Designing a Minibinder Against the Thiamine Biosynthesis Protein ThiS

The starting design is a helical minibinder of 82 residues, set against the strands and loops of the thiamine biosynthesis protein ThiS from Chloroflexota.

Target sequence: MVIKVNTEPHPWYSGMTVRSLLDEKLFTFRHIIVRVNGEYVPEEEYERFAIQDEDDVIVLHLMAGG

Starting binder sequence: SREKREMLRAAQAELRFVENASDKEFISYLKGLLKKGDFKGLIKKALKGPDARRALRRMIIQILRDTIADLKAMIAAEEAAQ

The two are predicted to dock like this:
């Protein structure tokens, strides 16, 4: 069972959320864009946003910072 | 909300940079993303070849544009609900 993260396969498990994915990849920086199946996921939804099997996840760190 | 407006400003700044970056500036940007773990395989290809680099620049621009549009819609919806 797999999802895609930044176009590459990644193991999926029941109960996976945006928060748990970011935690296991140690993505702790503040300005991160997360999109799931073409939808933006704001930080306040990370803990409750369930990632499903076969989902397409994009994670992009913002470097310019404004 | 304040957090969404901050993210919107950051995404807009990132888009302006990526759209206007010289090839050299974009290569440095990709190296920064590689250190963060973003798009590892795609970045490695983009560092070796200009076609892959142009494709990755377009992908990042589209991600930023889509995110900016979504943030604007969310902010507008939040303001209408207040």
């Amino acid at each position: 069972m797999v999802i895609k993260v930044n176009t590459e396969p990644h193991p999926w498990y029941s109960g996976m959320t945006v928060r748990s994915l970011l935690d296991e990849k140690l993505f702790t920086f503040r300005h991160i864009i997360v999109r799931v199946n073409g939808e933006y996921v704001p930080e306040e939804e990370y803990e409750r946003f369930a990632i499903q099997d076969e989902d397409d996840v994009i994670v992009l760190h913002l470097m310019a910072g404004g | 909300s304040r957090e969404k407006r901050e993210m919107l400003r950051a995404a807009q700044a990132e888009l302006r940079f990526v759209e206007n970056a010289s090839d050299k500036e974009f290569i440095s940007y990709l190296k920064g993303l590689l250190k963060k773990g973003d798009f590892k395989g795609l970045i490695k290809k983009a560092l070796k070849g200009p076609d892959a680099r142009r494709a990755l620049r377009r992908m990042i621009i589209q991600i930023l544009r889509d995110t900016i549009a979504d943030l604007k819609a969310m902010i507008a919806a939040e303001e209408a609900a207040q």

The binder's first and second helices lie along the target's C-terminal stretch, from Leu60 to Ala64, with the first also reaching Arg30 and His31. The following loop and the third helix meet the target's His61, Ile58 and residues 6 to 8, while the fourth helix crosses Ile33, Arg35 and Tyr40. All structures here are computed, and every change in binding reflects how a prediction rates the modelled interface, with nothing measured. Each candidate is built on and compared with the best design so far, called the template.

The first candidate carries K40P, at the start of the binder's third helix, and is predicted to bind better. Lys40 only grazes the target's Glu8, whereas proline packs against it. Proline is often comfortable in the first turn of a helix, and its rigidity may steady this corner of the interface. Farther away, the binder's Glu14 and Phe17 gain contact with the target's Ala64, and its Glu3 no longer lies near the like charge of the target's Glu44. This candidate becomes the template.

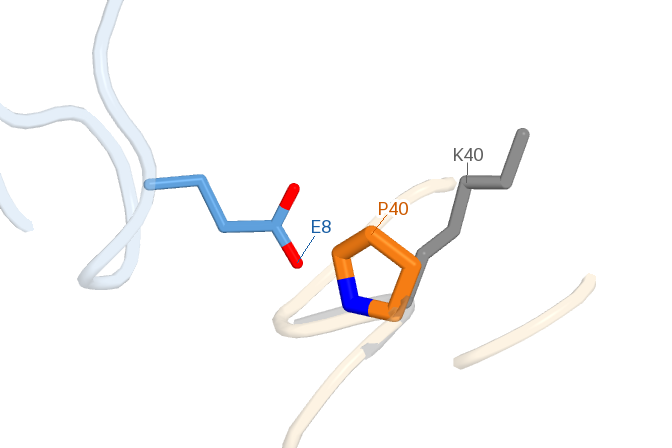
K40P beside the target's Glu8, with the old side chain in gray, the new one in orange and the target in blue. In every panel, a dashed line is a polar contact in that particular model; the text goes by what most predictions agree on, which may be fewer bonds.

Combining D38Y in the binder's loop with D70W in its fourth helix makes predicted affinity fall sharply. Tyr38 gives up the aspartate's hydrogen bonds to the target's His61 but adds packing against Phe27 and Val59. Trp70 lies on the target's Tyr40 and Pro42 and cannot keep the salt bridge that Asp70 makes with Arg35. Losing that charge pair is a plausible cost, although this candidate cannot separate the two replacements. Neither is kept.

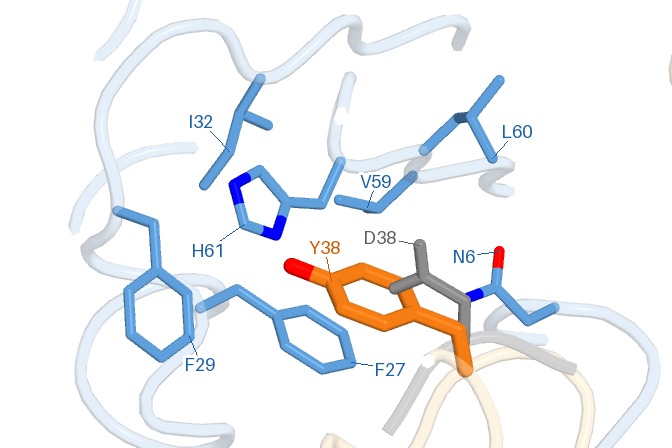
D38Y near the target's Phe27, Val59, Leu60 and His61.

The replacement L64I, in the fourth helix, leaves predicted binding about the same. Leucine and isoleucine both rest against the target's Leu60, so either hydrophobic shape seems to serve here. The template retains Leu64.

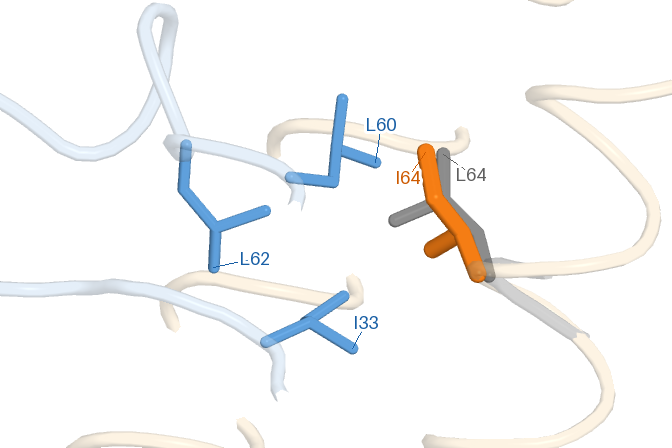
L64I with the target's Ile33, Leu60 and Leu62.

The next candidate pairs D38F in the loop with G41K in the third helix and is expected to enhance affinity. Phe38 loses the aspartate's hydrogen bonds to the target's His61, but still packs against Leu60 and His61 and extends to Phe27, Phe29 and Val59, a largely nonpolar patch well suited to an aromatic ring. The binder's Lys36 now supplies a hydrogen bond to His61. Lys41 preserves the glycine's backbone hydrogen bond to the target's Glu8 and adds packing against that residue. Either replacement or both could account for the gain, and both enter the template.

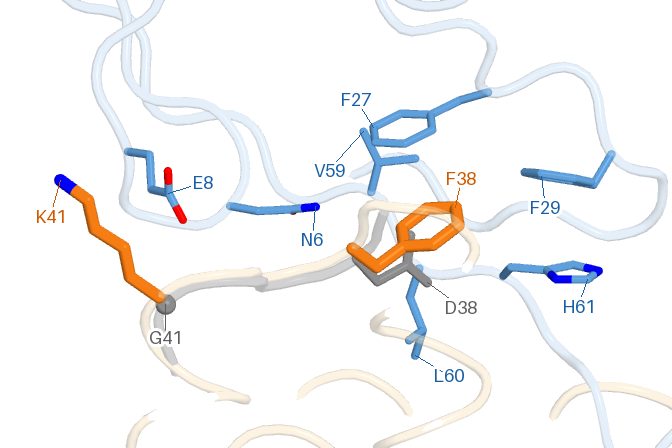
D38F and G41K with the target's Glu8, Phe27, Phe29, Val59, Leu60 and His61.

With F17R, in the first helix, predicted affinity is essentially unchanged. Arginine lies against the target's Ala64 as phenylalanine does, suggesting that this contact near the end of the target chain needs no aromatic ring. Phe17 stays.

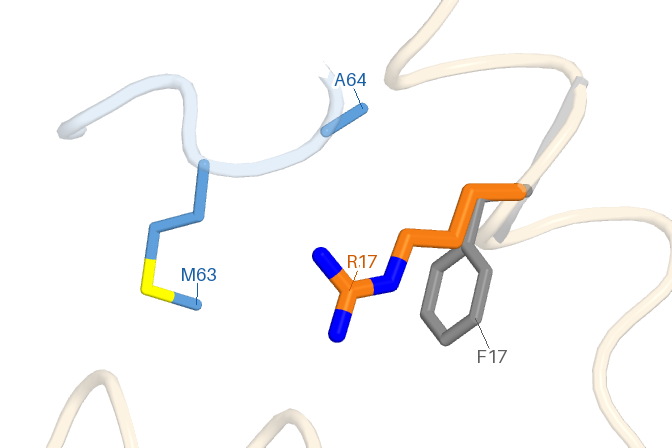
F17R beside the target's Met63 and Ala64.

Together, A11V in the first helix and L33V in the second are predicted to impair binding. Val11 gains a contact with the target's Ile33. The binder's Leu33 spans the target's Leu60 and Met63, but the shorter valine reaches only Met63, and the binder's Leu64 also loses contact with Leu60. Thinner packing around Leu60 may explain the decline, though a contribution from A11V cannot be excluded. The pair is set aside.

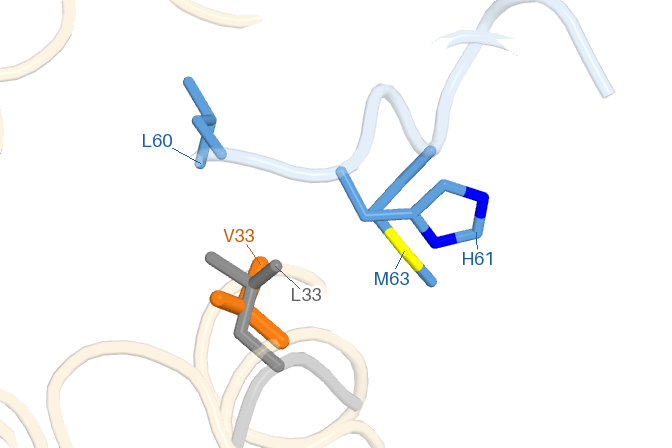
L33V with the target's Leu60, His61 and Met63.

Y29F removes a hydroxyl group from the second helix, and the predicted effect is neutral. The ring still packs against the target's Met63, so the hydroxyl appears dispensable. The template keeps Tyr29.

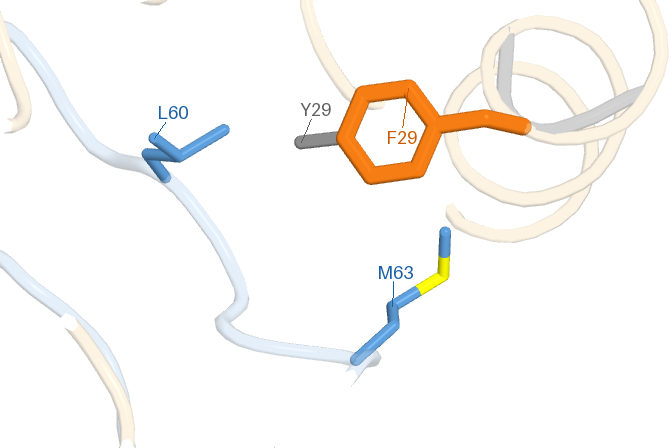
Y29F near the target's Leu60 and Met63.

Y29R, at the same position, makes no appreciable difference to predicted affinity. Arginine also rests on the target's Met63, perhaps using the aliphatic part of its side chain in place of the ring. The binder's Glu14 loses its hydrogen bond to the Met63 backbone without an evident penalty. Tyrosine again remains.

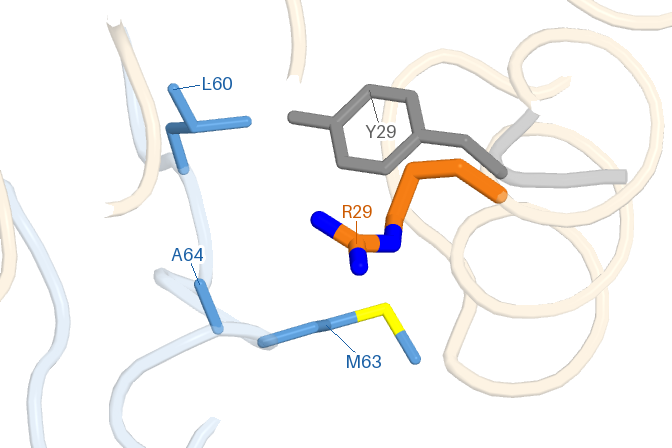
Y29R with the target's Leu60, Met63 and Ala64.

A candidate carrying only L33I, in the second helix, is predicted to bind worse. Leucine packs against both Leu60 and Met63 of the target, while isoleucine makes only glancing contact with them. Isoleucine has the same composition as leucine but, like valine, branches close to the backbone. This position therefore seems to need leucine's particular shape as well as its hydrophobicity, and Leu33 is retained.

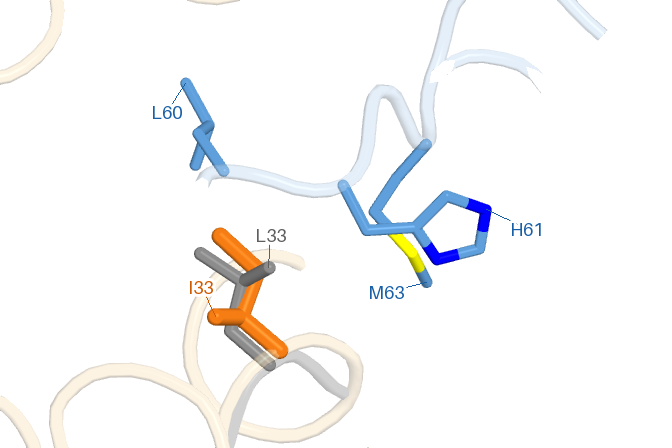
L33I with the target's Leu60, His61 and Met63.

The replacement D70F, in the fourth helix, is expected to reduce affinity greatly. Phenylalanine keeps the packing against the target's Tyr40, but the salt bridge from this position to Arg35 disappears, as does the hydrogen bond from the binder's Thr67 to the same arginine. The binder's Asp66 forms a new salt bridge with Arg35, which apparently does not compensate. Both aromatic residues tried at position 70 accompany large predicted losses, pointing to a need for a well-placed carboxylate, so Asp70 stays.

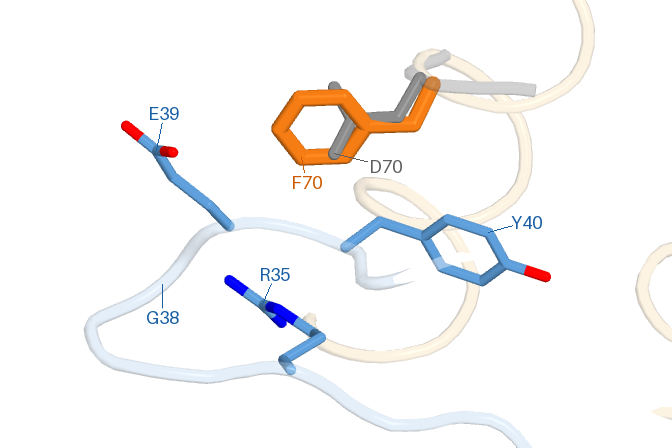
D70F beside the target's Arg35 and Tyr40.

When F38W enlarges the ring in the loop, the predicted effect is negative. Tryptophan touches the same target residues as phenylalanine and also reaches Ile32, yet the binder loses the hydrogen bond from its Lys36 to the target's His61 and the contact of its Phe17 with Ala64. The bulkier ring may disturb the fit of its neighbors, which would show how broader contact at one position can cost more elsewhere. The template keeps Phe38.

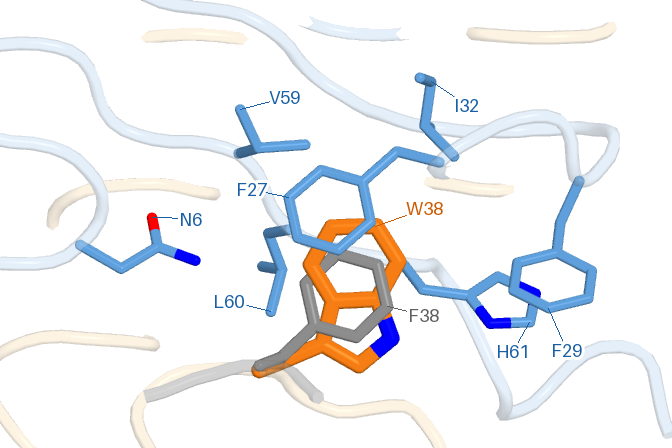
F38W among the target's Phe27, Phe29, Ile32, Val59, Leu60 and His61.

Predicted affinity falls steeply for a candidate with Y29M in the second helix and L64R in the fourth. Met29 makes no lasting contact with the target, where tyrosine lies on Met63. Arg64 packs against the target's Leu62 instead of Leu60, and it brings a charge into nonpolar surroundings. The tolerance of position 29 so far makes the arginine the likelier cause, but methionine is also the first residue there to lose the Met63 contact, so the question stays open. Neither replacement is adopted.

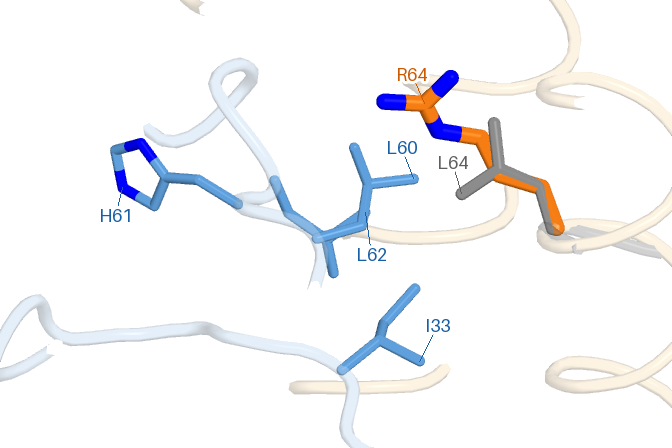
L64R with the target's Ile33, Leu60, His61 and Leu62.

K36L, in the second helix, is combined with F38D, which restores the original loop residue, and the candidate is predicted to bind much worse. Leu36 packs against the target's Phe29, His61 and Met63 but cannot make the lysine's hydrogen bond to His61. Asp38 recovers its own hydrogen bonds to His61 while giving up the contacts with Phe27, Phe29 and Val59. The result fits the idea that covering this patch matters, although the loss of the lysine may contribute too. Lys36 and Phe38 both remain.

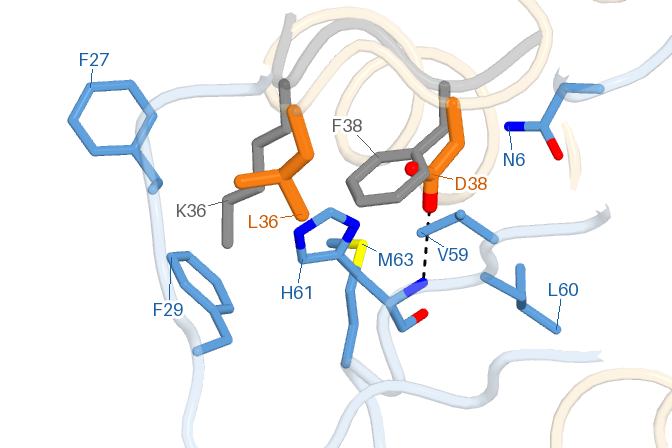
F38D and K36L with the target's Phe27, Phe29, Val59, His61 and Met63.

For D66N, in the fourth helix, predicted binding holds steady. Aspartate and asparagine alike sit at the fringe of the target's Arg35. With the binder's Asp70 supplying the salt bridge, a second negative charge seems to add little. The template is unchanged.

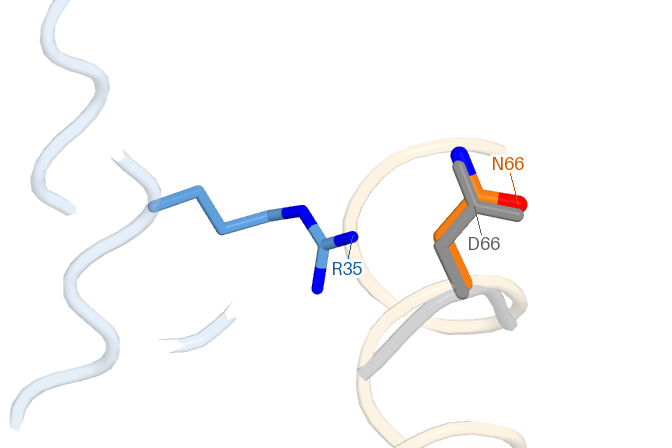
D66N near the target's Arg35.

Y29H places a smaller, more polar ring in the second helix, and its predicted effect is negligible. Histidine packs against the target's Met63, as tyrosine, phenylalanine and arginine do. The position seems to accept varied chemistry when that contact is maintained, and Tyr29 is left in place.

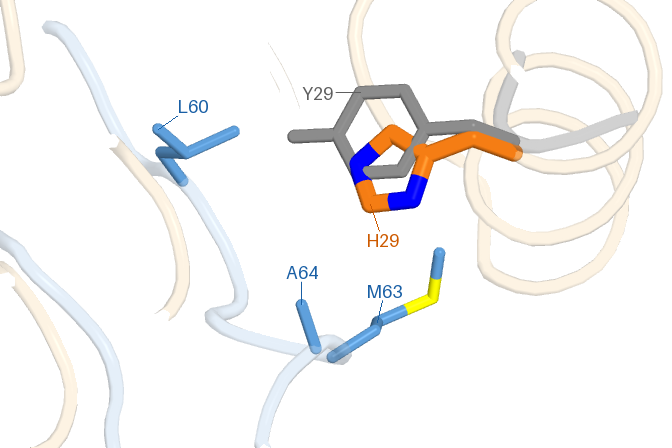
Y29H with the target's Leu60, Met63 and Ala64.

Two replacements in the fourth helix, I60W and M74V, together lower predicted affinity. Trp60 packs against the target's Leu60, which the isoleucine only brushes, but the binder's Leu33 loses its contact with Leu60 and its Ile63 leaves the target's Ile58. Val74 no longer reaches the target's Tyr40 and Pro42 as methionine does. Crowding by the tryptophan, the short reach of the valine or both could be responsible. Neither is carried forward.

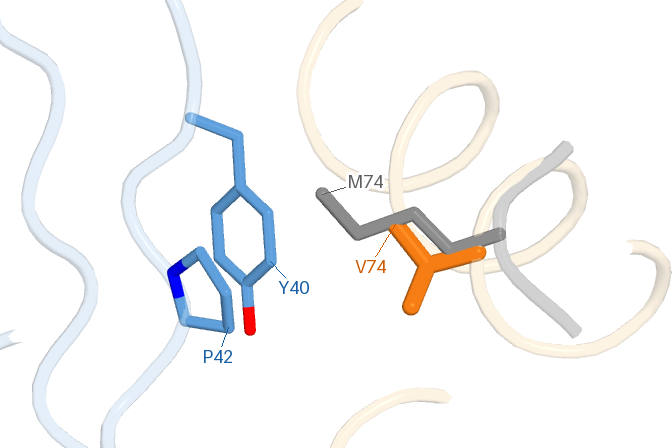
M74V beside the target's Tyr40 and Pro42.

L71R, also in the fourth helix, is predicted to impair binding. Arginine preserves the leucine's packing against the target's Tyr40 and adds a hydrogen bond to it, so the contacts do not explain the decline. One possibility is that a flexible, charged side chain is costly to confine here. The template keeps Leu71.

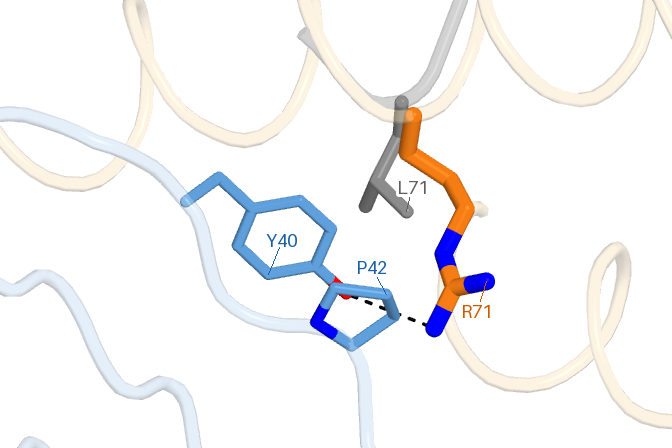
L71R with the target's Tyr40 and Pro42.

With M7V, in the first helix, the candidate is predicted to bind about as well as the template. Methionine packs against the target's His31, whereas valine lies loosely near His31, Ile32, Tyr40 and Leu62. The binder's Ala10 gains a contact with Leu62, which may offset the loss, or the methionine may simply contribute little. Met7 is retained.

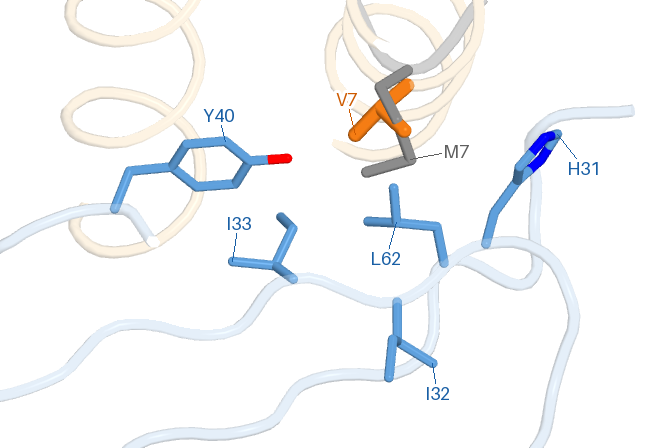
M7V with the target's His31, Ile32, Ile33, Tyr40 and Leu62.

The best design overall carries K40P, D38F and G41K, all in the loop after the second helix or at the start of the third. It is predicted to bind better than the starting design, and its interface is modelled with confidence.

Final binder sequence: SREKREMLRAAQAELRFVENASDKEFISYLKGLLKKGFFPKLIKKALKGPDARRALRRMIIQILRDTIADLKAMIAAEEAAQ

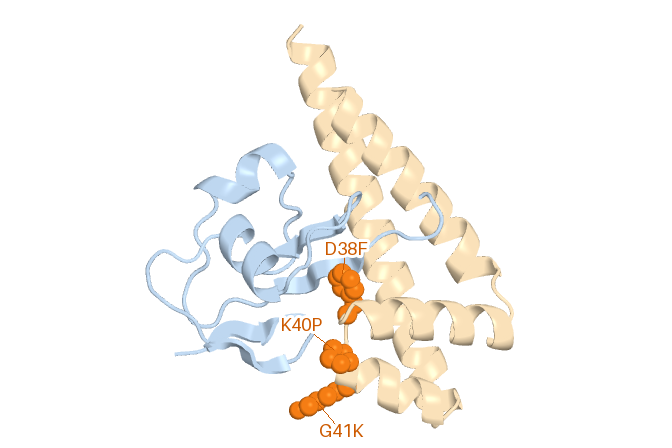
The final complex, with the target in pale blue, the binder in pale orange and the side chains that differ from the start as orange spheres.

Against this target, the predictions favor well-fitted hydrophobic packing around Leu60 and the neighboring Phe27, Phe29 and Val59. On the binder, that means leucine at position 33, leucine or isoleucine at 64, and phenylalanine at 38, with Lys36 hydrogen bonding to the target's His61. Beside the target's Glu8 they favor Pro40 and Lys41, though the lysine's benefit is seen only together with Phe38. Along the fourth helix they favor Asp70, which joins Thr67 in holding the target's Arg35, and the nonpolar Leu71 and, less certainly, Met74 against the target's Tyr40.

Binder positions 7, 17, 29 and 66 allow some variation with little predicted change. The predictions argue against an aromatic residue at 70, early branching at 33, a ring as large as tryptophan at 38 and arginine at 71. Arginine at 64, tryptophan at 60, valine at 74 and leucine at 36 also warrant caution, although each is seen only alongside another replacement.